# Side chains at a minibinder interface

The target was a carrier domain-containing protein from Pseudomonadota.

Target sequence: MDIPKELSSLLNEVLSLGGRASGFVAETPLLGSIPELDSMAVVTLITAMEERFGIVVDDDDIDGETFATFGSLAAFVQDKLGA

Starting binder sequence: DPDEREIRRLLRELRAEVREVGREVDREFEREVERELAALERAGPGNAAALREFLNRIFQAIVRNIERHFRAYRQAFRLIIRIGRVLIRMVRSQ

A model of the two together, with the target as the first chain:
């Protein structure tokens, strides 16, 4: 599974970005930089990540650093899959 | 209503956490959240539209500061997300 590619696809879908996430790189800021990523969008995105990647995300697994950049979010998913 | 009771419990935890942030790094954040909590109490925390607006406003306040102070705002961020999950469940049950 290509985690960055799948995550870009998921971001486009959940946040209705119209393809913008296909150009995201590890340094691309998310939280505070993507207006579509509000509180309810984060909740929806977590559920979508659980379904797409087959992972379980506990409340204690996530903080603001997880959503800081595309790279940190991808690393979080990769870590949950390798655990 | 078990969802409303859980929201009220989580809001108490959020208030405690916000007071800690106020003591440590950001007294204005604490004042802002207290104002928003008072507004939510007037509308009723079981009012889904008011709760959604409250969550978004506090989320934006956290996000404005989180770059500089990730550790200090970590628990407040987690609590906002937890309350959001309960809100979705509450809305789906109506």
């Amino acid at each position: 599974m290509d985690i960055p590619k799948e995550l870009s696809s998921l971001l486009n879908e959940v946040l209705s970005l119209g393809g913008r996430a296909s150009g995201f790189v590890a340094e691309t800021p998310l939280l505070g930089s993507i207006p579509e990523l509000d509180s309810m969008a984060v909740v929806t995105l977590i559920t979508a990540m659980e379904e797409r990647f087959g992972i379980v995300v506990d409340d204690d697994d996530i903080d603001g650093e997880t959503f800081a950049t595309f790279g940190s979010l991808a690393a979080f998913v990769q870590d949950k899959l390798g655990a | 209503d078990p969802d409303e009771r859980e929201i009220r419990r989580l809001l108490r935890e959020l208030r405690a956490e916000v007071r800690e942030v106020g003591r440590e790094v950001d007294r204005e954040f604490e004042r802002e959240v207290e104002r928003e909590l008072a507004a939510l109490e007037r509308a009723g925390p079981g009012n889904a539209a008011a709760l959604r607006e409250f969550l978004n406003r506090i989320f934006q306040a956290i996000v404005r500061n989180i770059e500089r102070h990730f550790r200090a705002y970590r628990q407040a961020f987690r609590l906002i997300i937890r309350i959001g999950r309960v809100l979705i469940r509450m809305v789906r049950s109506q």

All structures and binding outcomes described here were computed, not measured.

## Helix 4 and the target's acidic stretch

The first mutant changed R to N at position 78, in binder helix 4. R78 had rested against target D60 and hydrogen-bonded to the target backbone at D60 and I62. Following this change, the binder was predicted to bind more tightly, and it became the baseline, the design on which further changes were made and judged. N78 bonded to the backbone of target D59 and I62, while binder R85 gained contact with target I62 and binder I88 lost target V43. A short amide may have fitted this backbone better than a long arginine.

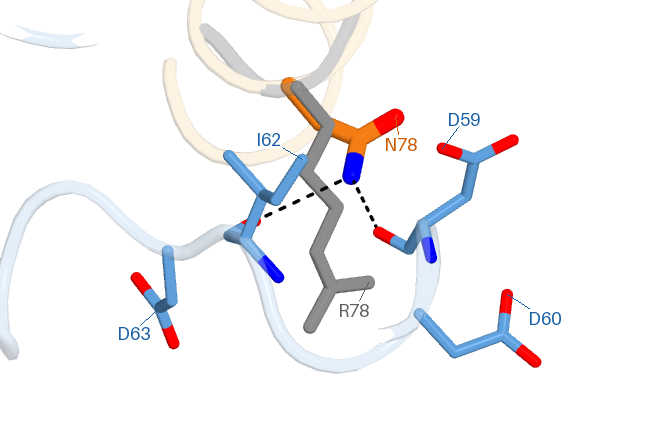
R to N at position 78 near target D59, D60, I62 and D63, with the old side chain gray, the new one orange and target residues blue. Dashes in these pictures mark polar contacts in a single prediction; the description keeps to bonds found in a majority of the models.

The next mutant combined R to P at position 52, F to M at 70, G to A at 84 and R to K at 85. On the target, R52 had touched M40, F70 had touched E65, and G84 had grazed M40 and V43. R85 had contacted V43 and I62, formed salt bridges with E50 and D59, and bonded to the V57 backbone. Together, these changes greatly reduced predicted binding. K85 kept only V43 and D59, P52 left the target, M70 stayed on E65 and A84 met S39. The thinner network at 85 or a proline within helix 3 could have been responsible.

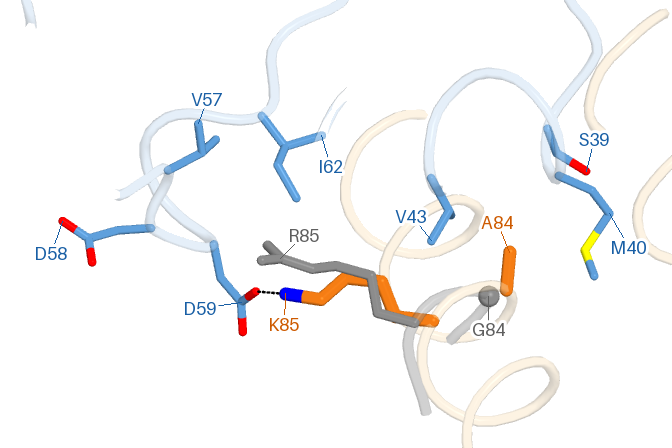
R to K at position 85 and G to A at 84, with target residues including S39, V43, V57 and D59.

## Helix 3 and the surface around target S39

Binder F59 had lain against target L31, D38, S39 and V42. For the mutant with F to H at position 59, binding probably deteriorated sharply. H59 hydrogen-bonded to the backbone of target L37 and S39 but lost L31 and V42, suggesting that new polar bonds could not replace the hydrophobic contact.

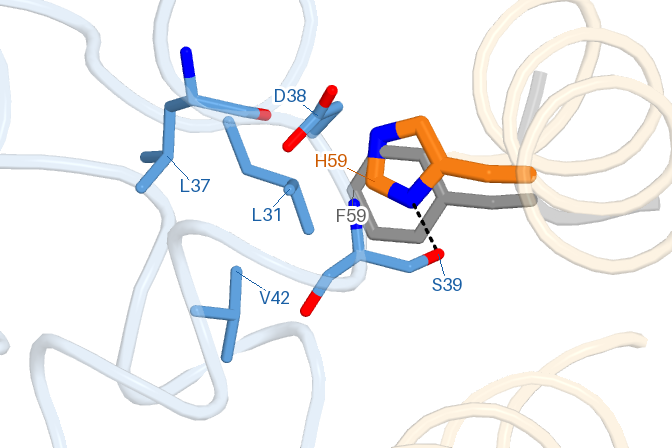
F to H at position 59, with target L31, L37, D38, S39 and V42.

Another mutant replaced the same ring, changing F to L at position 59. Following this change, the binder was expected to bind far less tightly. It could not be placed reliably on the target. Leucine is hydrophobic too, so the size and flat shape of phenylalanine probably mattered.

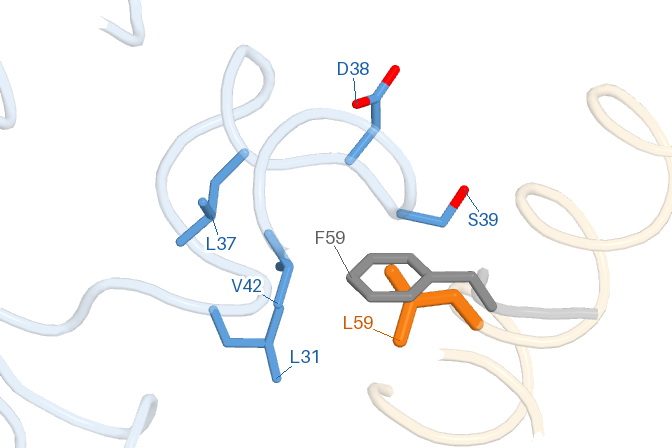
F to L at position 59, with target L31, L37, D38, S39 and V42.

Changing R to Y at position 52, which had touched target M40, left predicted binding about the same, and the baseline was kept. Y52 also touched M40, which seemed to accept either an aromatic ring or the long stem of arginine.

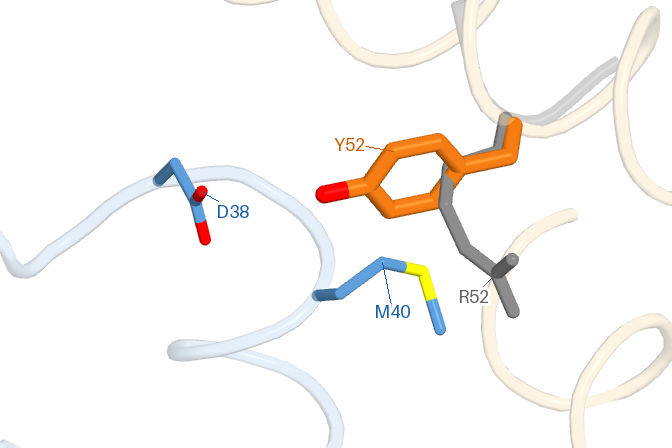
R to Y at position 52, with target D38 and M40.

## Across the face of helices 3 and 4

Binder I81 had sat against target V42 and I62. For the mutant with I to L at position 81, binding probably deteriorated greatly. No dependable model of the complex emerged. Since these side chains are the same size, the fit may have relied on isoleucine branching close to the backbone.

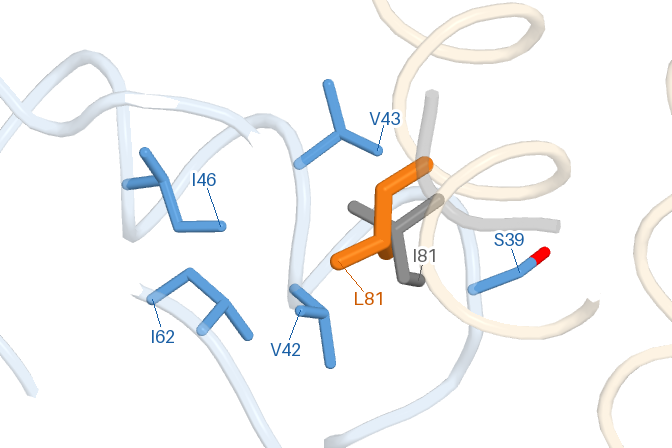
I to L at position 81, with target S39, V42, V43, I46 and I62.

A broader mutant changed F to Y at position 70, R to K at 74, F to T at 77 and N to R at 78. F70 had touched target E65, R74 had paired with target D63, and N78 had held the target backbone. F77 had contacted target L31, I62, D63, G64 and F67. Following these changes, the binder was predicted to bind much less tightly. Its placement was uncertain. Losing the large ring at 77 was a plausible cause, though that change was never tested alone.

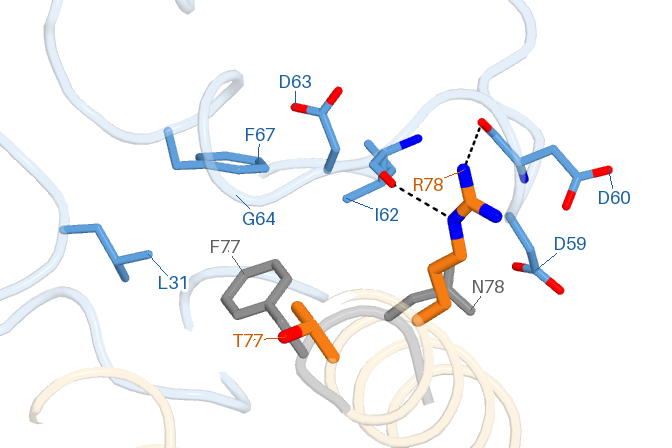
F to T at position 77 and N to R at 78, with target residues including L31, D59, I62 and F67.

Next came N to Y at position 56, V to F at 63, F to K at 70 and L to E at 87. N56 had hydrogen-bonded to target S39, and the others had touched target L31, E65 and M40, respectively. This combination strongly reduced computed binding and left no trustworthy bound structure. Crowding by the new rings, or a charge beside the nonpolar M40, might have contributed.

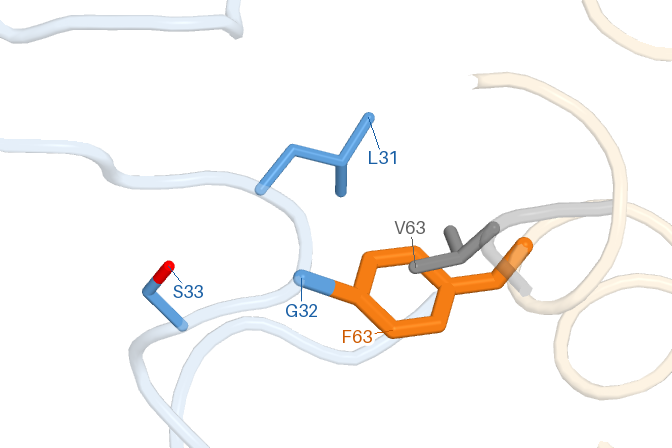
V to F at position 63, with target L31, G32 and S33.

Another mutant carried N to S at position 56, I to F at 66, N to F at 78 and R to K at 82. N56 and N78 had supplied hydrogen bonds, I66 had grazed target G64, and R82 had formed a salt bridge with target D59. For this mutant, binding probably deteriorated severely. Its contacts could not be assigned, although phenylalanine at 78 could not have made the amide's hydrogen bonds.

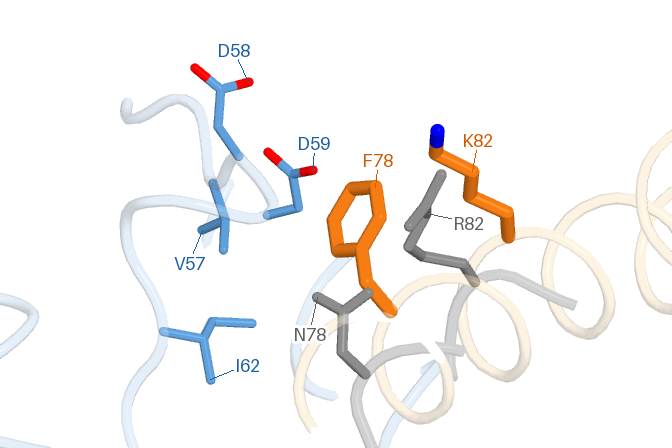
N to F at position 78 and R to K at 82, with target V57, D58, D59 and I62.

The following mutant changed L to K at position 55, F to W at 70, R to M at 74 and R to P at 82. L55 had brushed target S39 and M40, F70 had touched target E65, and the arginines had paired with target D63 and D59. Afterward, the binder was expected to bind far less tightly. No reliable arrangement was found. Removing those positive charges and placing proline in the middle of helix 4 were both possible causes.

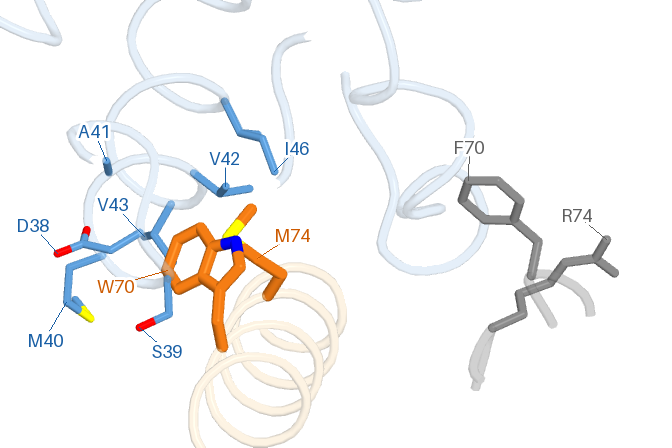
F to W at position 70 and R to M at 74, with the mutant overlaid on the baseline's bound position and target D38 through V43 and I46 drawn.

R to K at position 85 was then tried alone, replacing the arginine that had reached target V43, E50, V57, D59 and I62. This change greatly reduced predicted binding, and the bound geometry was uncertain. Positive charge was apparently not enough: arginine's broad guanidinium group can engage several partners in ways that lysine's single amine cannot.

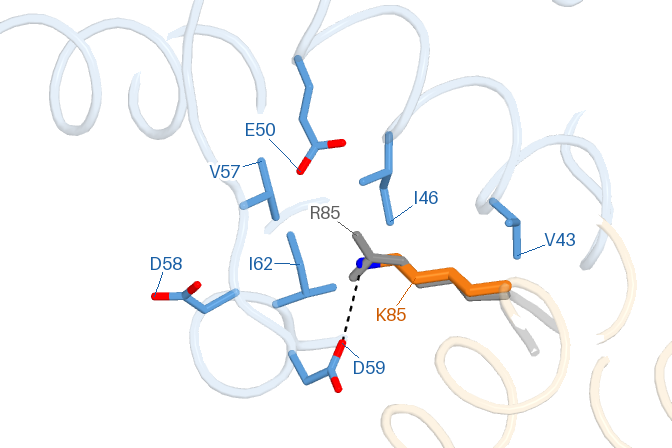
R to K at position 85, with target residues including V43, E50, V57, D59 and I62.

## The ends of helix 4

Binder F70 had leaned on target E65. For the mutant with F to P at position 70, binding probably improved greatly, and the change joined N78 in the baseline. P70 still touched E65, so the contacts did not explain the result. Proline is often comfortable near the start of a helix, and it may have steadied helix 4.

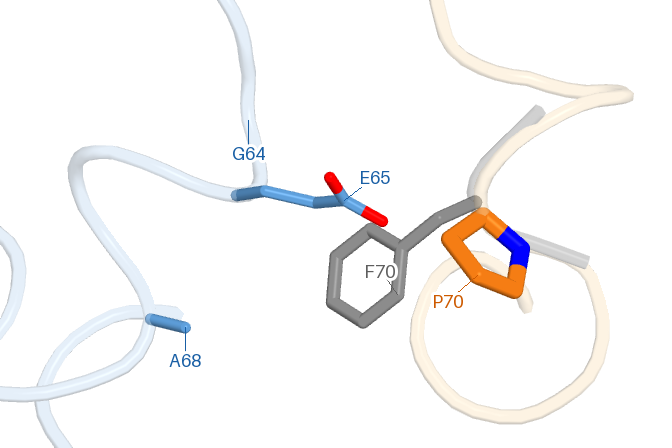
F to P at position 70, with target G64, E65 and A68.

The next mutant changed D to S at position 1, Q to R at 60, I to V at 62 and I to P at 88. Binder D1 and I62 had made no lasting target contact, Q60 had grazed target D38, and I88 had touched target M40. Following these changes, the binder was predicted to bind more tightly, and all four entered the baseline. P88 still touched M40, and the other three had no steady partner on the target. The contacts offered no clear explanation, and no single change could be credited.

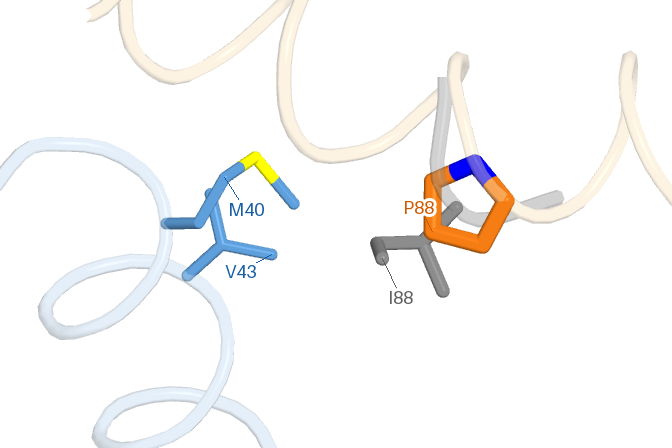
I to P at position 88, with target M40 and V43.

## Contacts near target I62 and S39

N to F at position 78 replaced the amide that had bonded to the backbone of target D59 and I62. In this binder, it sharply reduced modelled binding. F78 lay against target D60 and I62 without those bonds. Binder F77 also lost target I62 and F67, and binder I81 lost target S39, so the ring may have disturbed its neighbors as well.

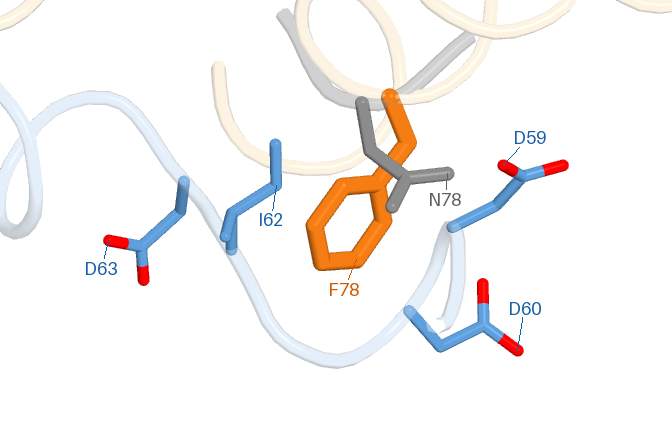
N to F at position 78, with target D59, D60, I62 and D63.

Binder L55 had only brushed target S39. For the mutant with L to H at position 55, binding probably deteriorated greatly. H55 contacted S39 and hydrogen-bonded to it, while binder I81 lost its own contact with that serine. The added bond may have come at the expense of the surrounding fit.

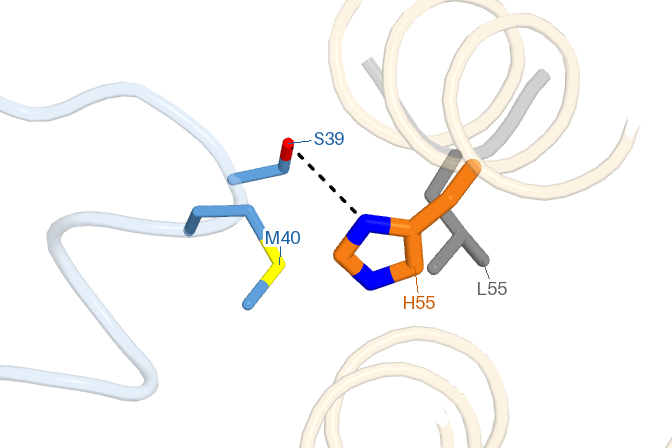
L to H at position 55, with target S39 and M40.

F to L at position 59 was tried again on this baseline, where the ring still met target L31, D38, S39 and V42. Following the change, the binder was expected to bind less tightly. L59 kept D38 and S39 but, like histidine, lost L31 and V42. New target contacts from binder N56 and V63 apparently did not compensate.

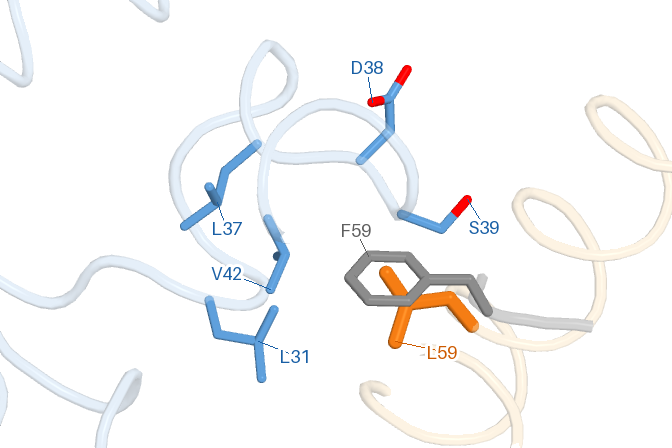
F to L at position 59, beside target L31, L37, D38, S39 and V42.

Another mutant combined R to I at position 52, R to N at 57, N to Q at 78 and R to K at 82. R52 had grazed target M40, R57 had lacked a steady target partner, N78 had held the target backbone, and R82 had paired with target D59. These changes reduced predicted binding. Q78 bonded to the target backbone at D60 and I62, and K82 moved its salt bridge to D60. Among other shifts, binder F77 lost target L31 and binder R85 lost target I62. Helix 4 may have sat less well, but the cause was not isolated.

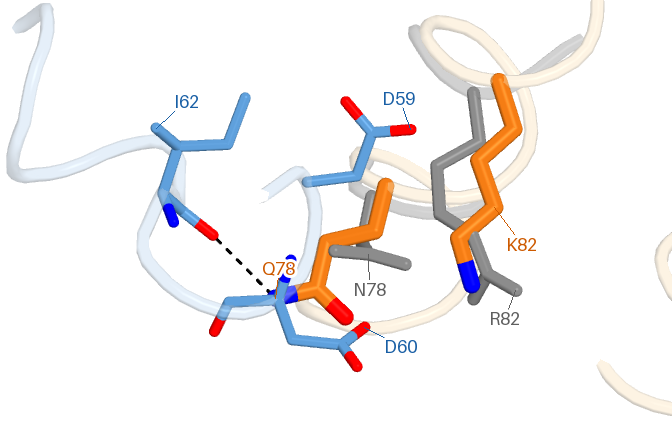
N to Q at position 78 and R to K at 82, with target D59, D60 and I62.

N to R at position 78 restored the starting residue in place of the amide bonded to target D59 and I62. For this mutant, binding probably deteriorated. R78 bonded to the target backbone at D59, D60 and I62 and rested on D60, but binder R85 again lost target I62. Hydrogen bonds alone therefore seemed insufficient, and the compactness of asparagine probably mattered too.

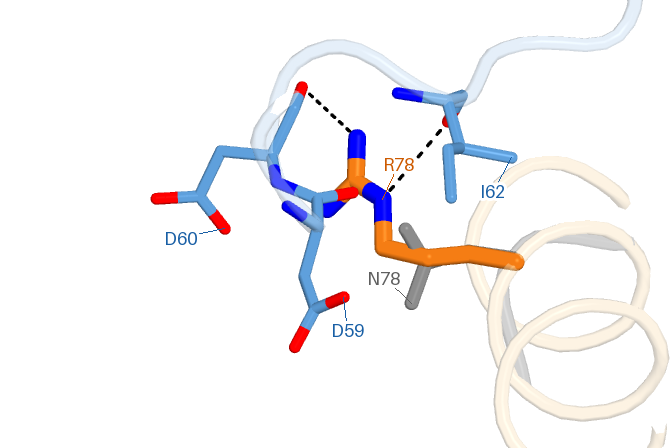
N to R at position 78, with target D59, D60 and I62.

## The whole interface

The best design carried S1, R60, V62, P70, N78 and P88, and was predicted to bind far more tightly than the starting binder.

Final binder sequence: SPDEREIRRLLRELRAEVREVGREVDREFEREVERELAALERAGPGNAAALREFLNRIFRAVVRNIERHPRAYRQAFNLIIRIGRVLPRMVRSQ

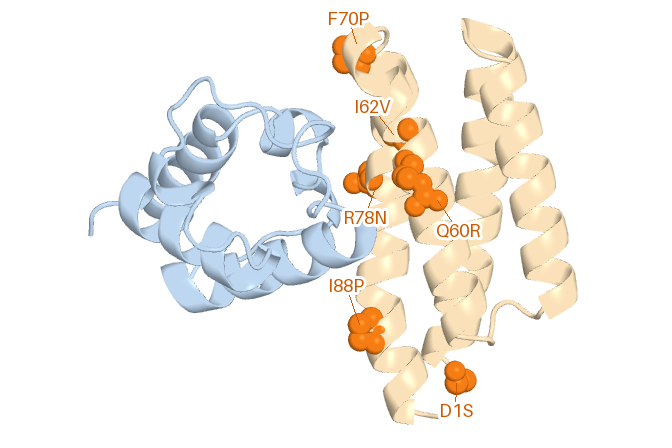
The final complex, with the target pale blue, the binder pale orange and the side chains that differ from the start as orange spheres.

The predictions favored a hydrophobic center with closely matched shapes: phenylalanine at binder position 59 against target L31 and V42, phenylalanine at 77 against target L31, I62 and F67, and isoleucine at 81 against target V42 and I62. Binder V63 and P88 added nonpolar contacts with target L31 and M40.

Beside that center, they favored arginine at 85 for target E50, D59 and the V57 backbone, and a short amide at 78 for the backbone of target D59 and I62. Arginines at 74 and 82 paired with target D63 and D59, though neither was varied alone. Proline was strongly preferred to phenylalanine at 70.

The predictions argued against histidine at 55, histidine or leucine at 59, and long or aromatic side chains at 78. They also disfavored leucine at 81 and lysine at 85, where keeping the size or the charge was not enough without the shape.